# Fitting a minibinder to the surface of SdhE

How does a small protein cover a patch of hydrophobic side chains while satisfying the charges and exposed backbone around it? That is the problem posed by this site on SdhE, an FAD assembly factor from Alphaproteobacteria.

The target sequence: MQDVEIYKKKLMFRAWHRGMKELDLLMGTFAQDELAGLEGDELAQFERLIDSEDNDLLNYFNGKQAVPSALAGTVFERIKAQVFTPDKYGKNL

Our starting binder, 66 residues long: SFERNIRPFIKILSRVSKAYKKEGTISLSKAKKLARKAGKKYRKKMSDSGKDVLDLVLKNHLKSLN

Computed backbone of the complex, before any changes:
């Protein structure tokens, strides 16, 4: 197993287990859909977002705090713009 | 499993989608009202910042419907 694959598996786990369900939704679903394809700078951007404090992240996404340049970028904007539809996640609850 | 994590949101989004399907359209104001009703207990546990993120998620959902 390659070291990058282990690293991404750890990020996937962290994305789903933050303890705030609204952040689990934003970060976890993005990781499920996109993390396997992230490389280089985009992968680093995602990890920095995952490393961020929960309340800070909420305020970045809702626009109440300016996003630090280290966290800004295409990954942040893609997470913020995600569309969640009931059909995508099924009815098996 | 991630399904359990997102279940409250799926319930809210399903309620909004059902109203859209019945009426053929839905305003943001009506969608927010339905979301507050469908998620009332969950919203009581949320911070103001968390509620704002829920509103963002709802807004993105409405774009997919309209």
């Amino acid at each position: 197993m390659q070291d990058v694959e282990i690293y991404k598996k750890k990020l996937m786990f962290r994305a789903w287990h933050r303890g705030m369900k609204e952040l689990d939704l934003l970060m976890g679903t993005f990781a499920q859909d996109e993390l396997a394809g992230l490389e280089g700078d985009e992968l680093a951007q995602f990890e920095r977002l995952i490393d961020s404090e929960d309340n800070d992240l909420l305020n970045y996404f809702n626009g109440k705090q300016a996003v630090p340049s280290a966290l800004a970028g295409t990954v942040f904007e893609r997470i913020k713009a995600q569309v969640f539809t009931p059909d995508k996640y099924g009815k098996n609850l | 499993s991630f399904e359990r994590n997102i279940r409250p949101f799926i319930k809210i989004l399903s309620r909004v989608s059902k109203a859209y399907k019945k009426e053929g359209t839905i305003s943001l104001s009506k969608a927010k009202k339905l979301a507050r009703k469908a998620g009332k207990k969950y919203r009581k546990k949320m911070s103001d910042s968390g509620k704002d993120v829920l509103d963002l998620v709802l807004k993105n959902h409405l774009k997919s419907l309209n």

The binder meets the target mainly through its first and third helices. We build each mutant on the best design so far, the working design, and compare the two. All structures and binding outcomes here are computed, not measured.

## 1. Phe2 to Leu

With Phe2 to Leu, the binder is expected to bind about as tightly. Either side chain rests against target Trp16 from helix 1, so that contact apparently needs no ring. We keep Phe2.

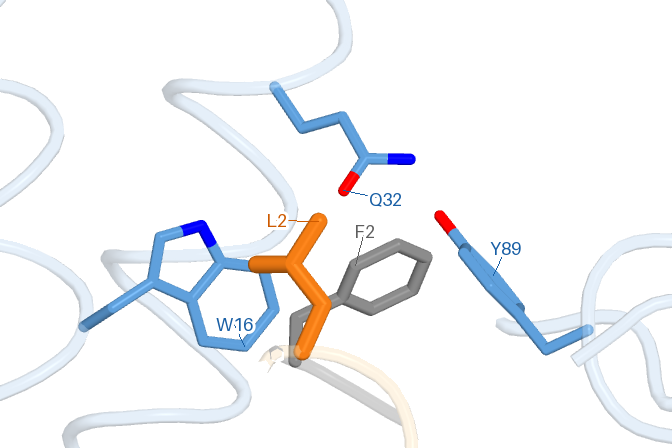
Phe2 to Leu, with the old side chain gray, the new one orange, and target Trp16, Gln32 and Tyr89 blue. Each close-up shows one of several predicted models, with close polar atoms joined by dashes; some don't hold up in repeat predictions, and the text doesn't count them.

## 2. Phe2 to Tyr

The Phe2 to Tyr mutant probably binds more strongly, the prediction says. Tyrosine keeps target Trp16 and also reaches His17, and its hydroxyl may suit this partly polar edge. Tyr2 enters the working design.

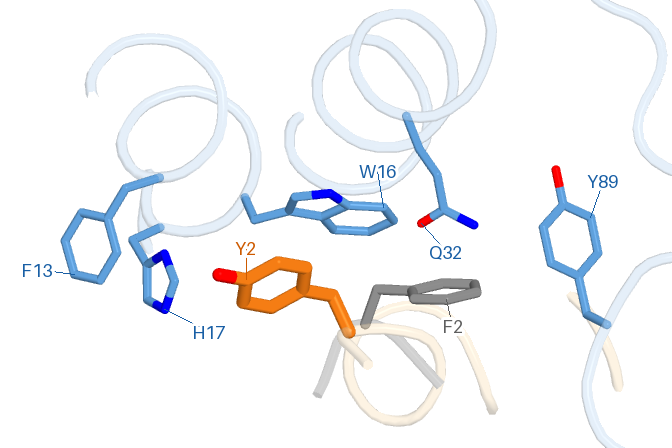
Phe2 to Tyr beside target Phe13, Trp16 and His17.

## 3. Lys11 to Leu

Lys11 to Leu is worth a look, because it impairs predicted binding. This helix 1 lysine has no steady partner, whereas leucine finds target Leu93. Binder Val53 and Ser64 gain contacts too, but Asn5 loses its hydrogen bond to the target's Trp16 backbone, and binder Tyr42 releases target Lys21 and Glu22. Those losses may outweigh the gains, and Lys11 stays.

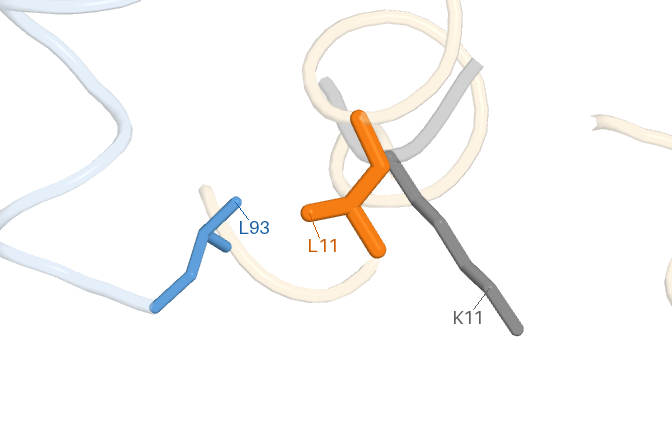
Lys11 to Leu beside target Leu93.

## 4. Ile6 to Lys

With Ile6 to Lys, we expect far weaker binding. Isoleucine on helix 1 nestles among target Trp16, Leu25 and Tyr89, while the mutant cannot be placed reliably. Burying a charge there is presumably costly, so we keep Ile6.

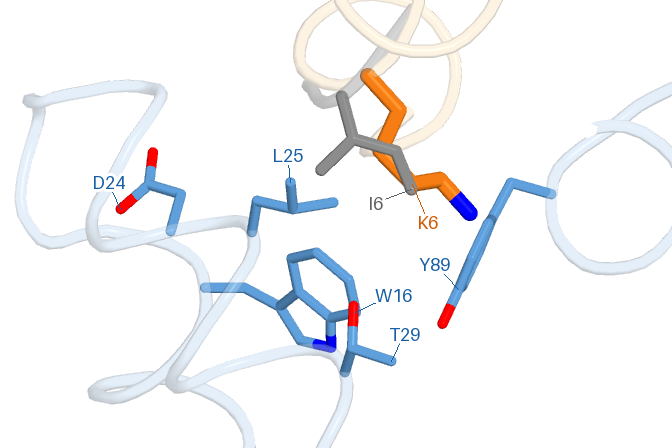
Ile6 to Lys with target Trp16, Leu25 and Tyr89.

## 5. Leu13 to Lys

The Leu13 to Lys mutant is predicted to bind much less strongly. Farther along helix 1, leucine covers target Phe84 and Pro86. Lysine yields no dependable arrangement, plausibly because those nonpolar rings compensate poorly for stripping water from its charge. Leu13 remains.

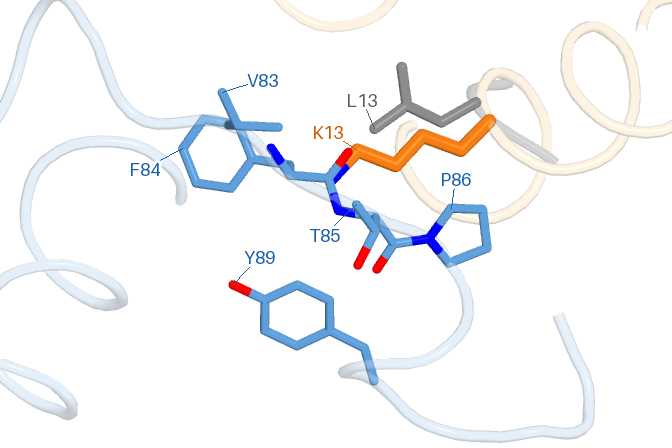
Leu13 to Lys, laid onto the earlier pose, near target Phe84 and Pro86.

## 6. Tyr42 to Asn and Asn60 to Val

Tyr42 to Asn with Asn60 to Val deserves a look, because the pair greatly impairs modelled binding. Tyr42 on helix 2 hydrogen-bonds to target Glu22 and the Lys21 backbone, and Asn60 on helix 3 to the backbone of target Lys80 and Gln82. Asparagine lacks tyrosine's reach, and valine's side chain cannot hydrogen-bond. The mutant's placement is uncertain and either change could be responsible, so we take neither.

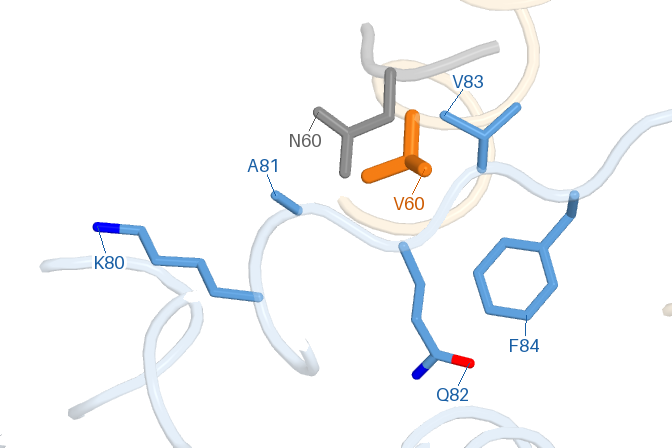
Asn60 to Val beside target Lys80, Ala81 and Gln82.

## 7. Gly50 to His

With Gly50 to His, the binder is expected to bind far less tightly. Glycine on helix 3 only grazes target Glu22 and Leu58. Histidine hydrogen-bonds to Glu22, but binder Tyr42 loses target Lys21 and Glu22, and binder Asn5 loses its bond to target Trp16. The added bulk may displace better interactions. Gly50 stays.

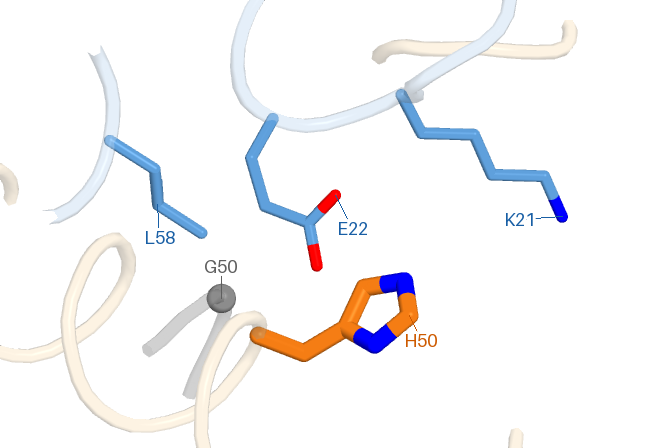
Gly50 to His with target Lys21, Glu22 and Leu58.

## 8. Ser17 to Asn

The Ser17 to Asn mutant is predicted to bind about as strongly. Serine on helix 1 brushes target Pro86, and the longer asparagine settles against it, while binder Ser64 picks up target Val83. These contacts seem to add little, and we retain Ser17.

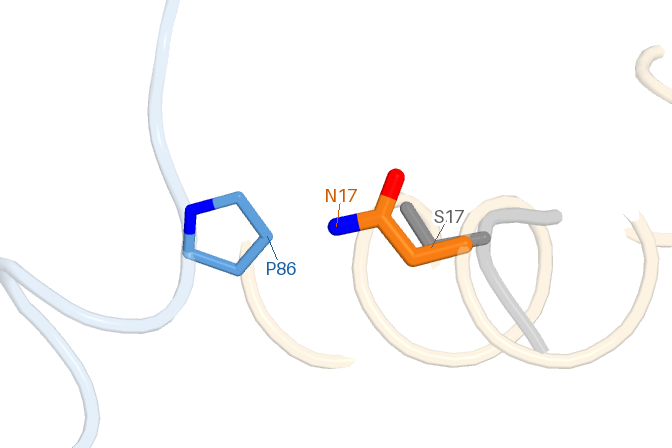
Ser17 to Asn beside target Pro86.

## 9. Leu56 to Phe

Leu56 to Phe merits a look, because it weakens computed binding. Leucine on helix 3 lightly touches target Phe61 and Lys80. Phenylalanine presses against both and against Leu26, and binder Asn5 gains a hydrogen bond to target Asp24. The contacts do not explain the loss, though crowding is possible. We keep Leu56.

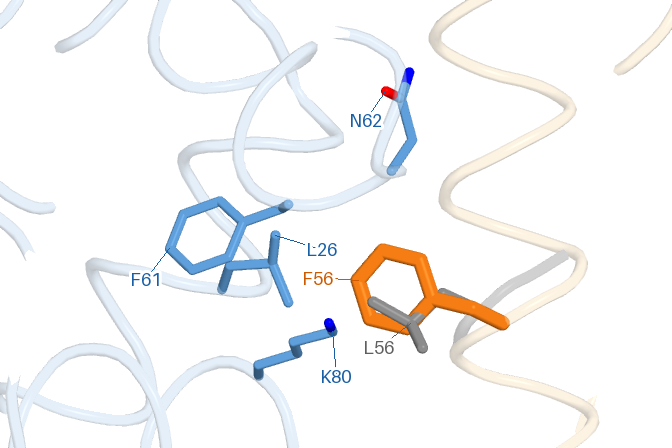
Leu56 to Phe among target Leu26, Phe61 and Lys80.

## 10. Ser47 to Ile and Ser49 to Asn

With Ser47 to Ile and Ser49 to Asn, expected binding falls sharply. Ser47, in a loop, skims target Leu58, while Ser49 on helix 3 lies against that leucine and hydrogen-bonds to target Asn59. No trustworthy pose emerges for the mutant. Larger side chains may fit poorly here, but we cannot separate the two changes. Both serines stay.

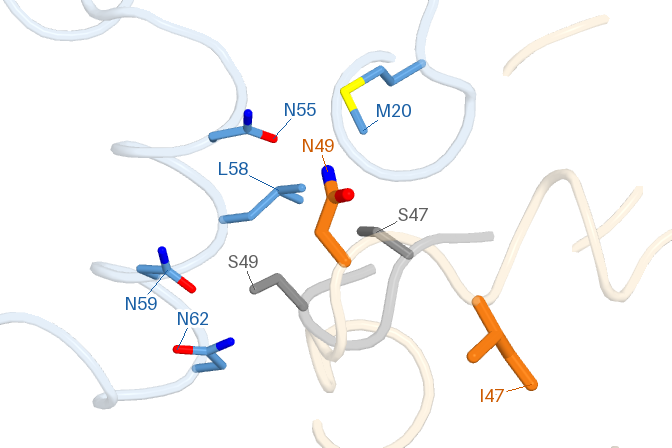
Ser47 to Ile and Ser49 to Asn, laid onto the earlier pose, near target Leu58 and Asn59.

## 11. Glu3 to Tyr

The Glu3 to Tyr mutant is predicted to bind more strongly. Glutamate on helix 1 touches target Tyr89, whereas tyrosine also spans Trp16, Gln32 and Asn92. A ring with a polar tip plausibly suits this mix of aromatics and amides. Binder Asn5 and the Ser49 backbone also gain hydrogen bonds, to target Asp24 and Asn62 respectively. Tyr3 joins Tyr2 in the working design.

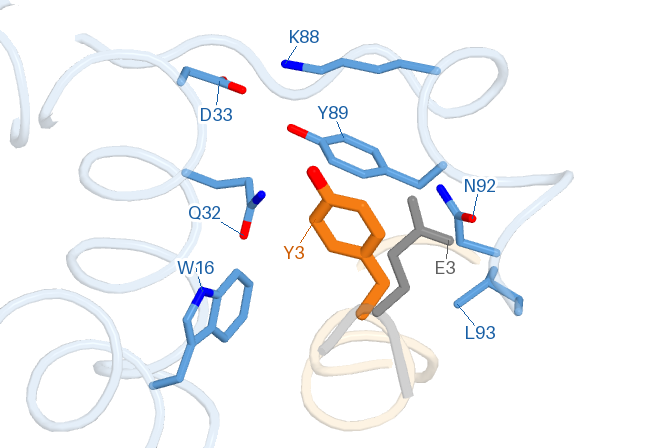
Glu3 to Tyr with target Trp16, Gln32, Tyr89 and Asn92.

## 12. Tyr2 to Phe

Tyr2 to Phe is worth examining, because it impairs predicted binding. Both rings contact target Trp16 and His17, so reaching His17 cannot by itself explain tyrosine's advantage. The hydroxyl seems to help in a way the contacts do not reveal. We leave this mutant aside.

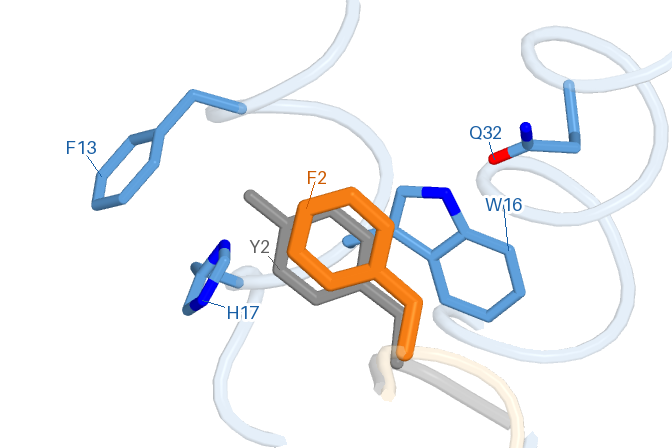
Tyr2 to Phe beside target Trp16 and His17.

## 13. Leu13 to Lys and Asn60 to Pro

With Leu13 to Lys and Asn60 to Pro, the binder is expected to bind far less tightly. Its position on the target becomes unclear. Lysine replaces a hydrophobic partner of target Phe84, a change already very unfavorable alone. Proline cannot donate asparagine's hydrogen bonds to target Lys80 and Gln82 and may distort helix 3, though its share is unknown. Neither is kept.

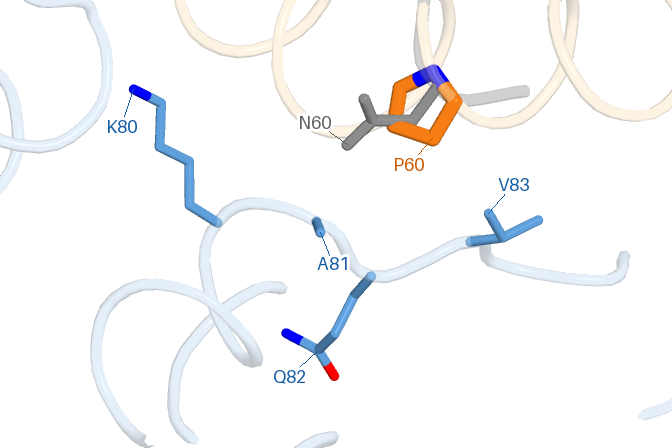
Asn60 to Pro, laid onto the earlier pose, near target Lys80, Ala81 and Gln82.

## 14. Tyr2 to Phe and Lys44 to Ser

The mutant combining Tyr2 to Phe and Lys44 to Ser is predicted to bind more strongly. The binder shifts, and position 2 leaves target Trp16 and His17 for Lys21, Glu22 and Leu25. Binder Tyr3 trades target Trp16 and Tyr89 for Lys21, binder Asn5 releases Trp16, and binder Arg7 engages Tyr89.

Position 44, on helix 2, has no steady target contact before or after. Yet Tyr2 to Phe alone is unfavorable, so Ser44 appears to help alongside Phe2, perhaps by indirectly favoring the new pose. Both changes enter the working design.

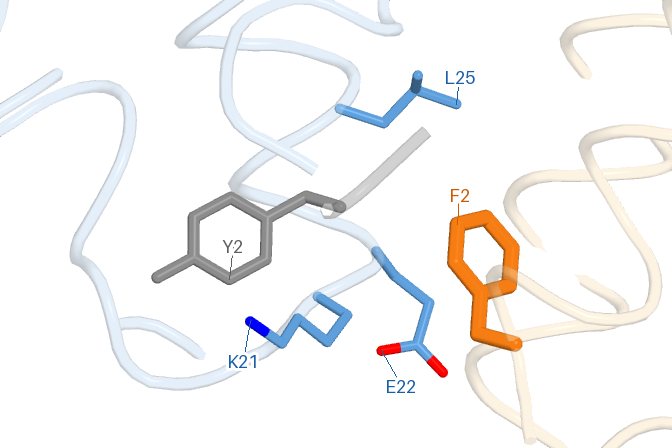
Tyr2 to Phe, with the old binder laid onto the new pose, beside target Lys21, Glu22 and Leu25.

## 15. Ser49 to Glu

Ser49 to Glu deserves attention, because it greatly impairs modelled binding. Serine now hydrogen-bonds to target Glu22, whereas glutamate lies against target Leu58, possibly repelled by the like charge. The pose moves, with binder Phe2 abandoning target Lys21, Glu22 and Leu25 and returning with Tyr3 to target Trp16. We keep Ser49.

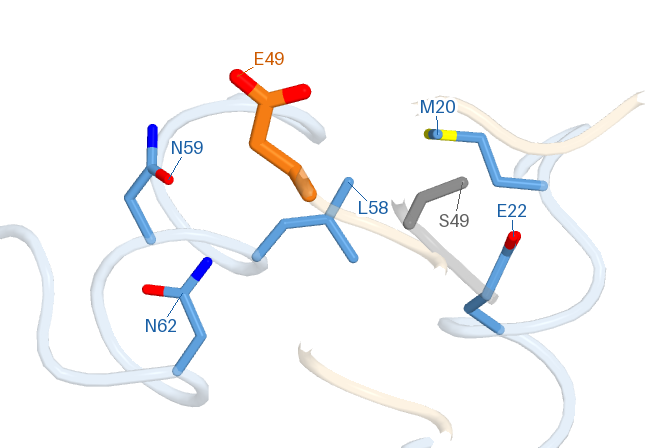
Ser49 to Glu with target Glu22, Leu58 and Asn59.

## 16. Arg7 to Tyr

With Arg7 to Tyr, we expect much weaker binding. Arginine on helix 1 lies along target Tyr89 and hydrogen-bonds to it through its own backbone. Tyrosine meets target Leu93 instead, and binder Phe2 and Tyr3 again slide back to target Trp16. A rigid ring may fit this pose less well than a flexible chain. Arg7 stays.

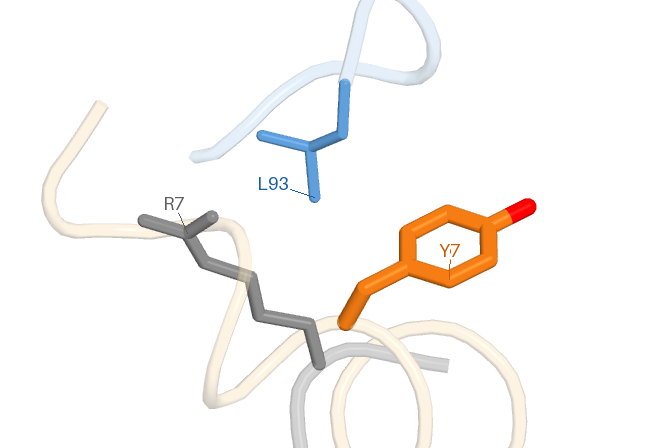
Arg7 to Tyr, with the old binder laid onto the new pose, beside target Leu93.

## What SdhE asks of a binder

The best design overall is mutant 14: SFYRNIRPFIKILSRVSKAYKKEGTISLSKAKKLARKAGKKYRSKMSDSGKDVLDLVLKNHLKSLN

With position 2 back to phenylalanine, it differs from the start only by Glu3 to Tyr and Lys44 to Ser. Its predicted binding is far better, and its interface is modelled with confidence.

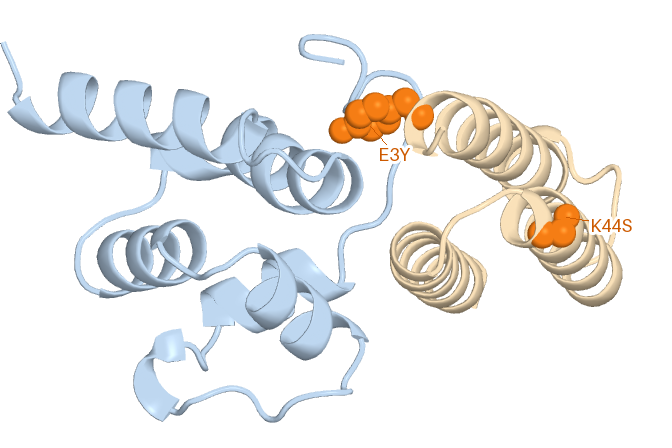
The final complex, with the target pale blue, the binder pale orange, and the changed side chains Tyr3 and Ser44 as orange spheres.

On helix 1, the predictions favor aromatic residues at positions 2 and 3, accompanied by Ser44 on helix 2. Phe2 covers target Lys21, Glu22 and Leu25, and Tyr3 meets target Lys21 and Leu93. Flexible Arg7 lies on target Tyr89, and hydrophobic Ile10 spans target Phe84, Thr85, Pro86 and Tyr89.

Around target Glu22, they favor small, uncharged hydrogen-bond partners: binder Ser47, Ser49 and the backbone of Gly50. Along helix 3, Asp52 forms a salt bridge with target Lys64, aliphatic Val53, Leu56 and Val57 cover target Leu26 and Phe84, and Asn60 bonds to the target's backbone. Of those five, only positions 56 and 60 are varied here, the latter never alone.

The predictions argue against lysine at binder positions 6 and 13, leucine at 11, glutamate at 49, and the rings tried at 7, 50 and 56. They favor judging each new contact by what happens to the rest of the interface.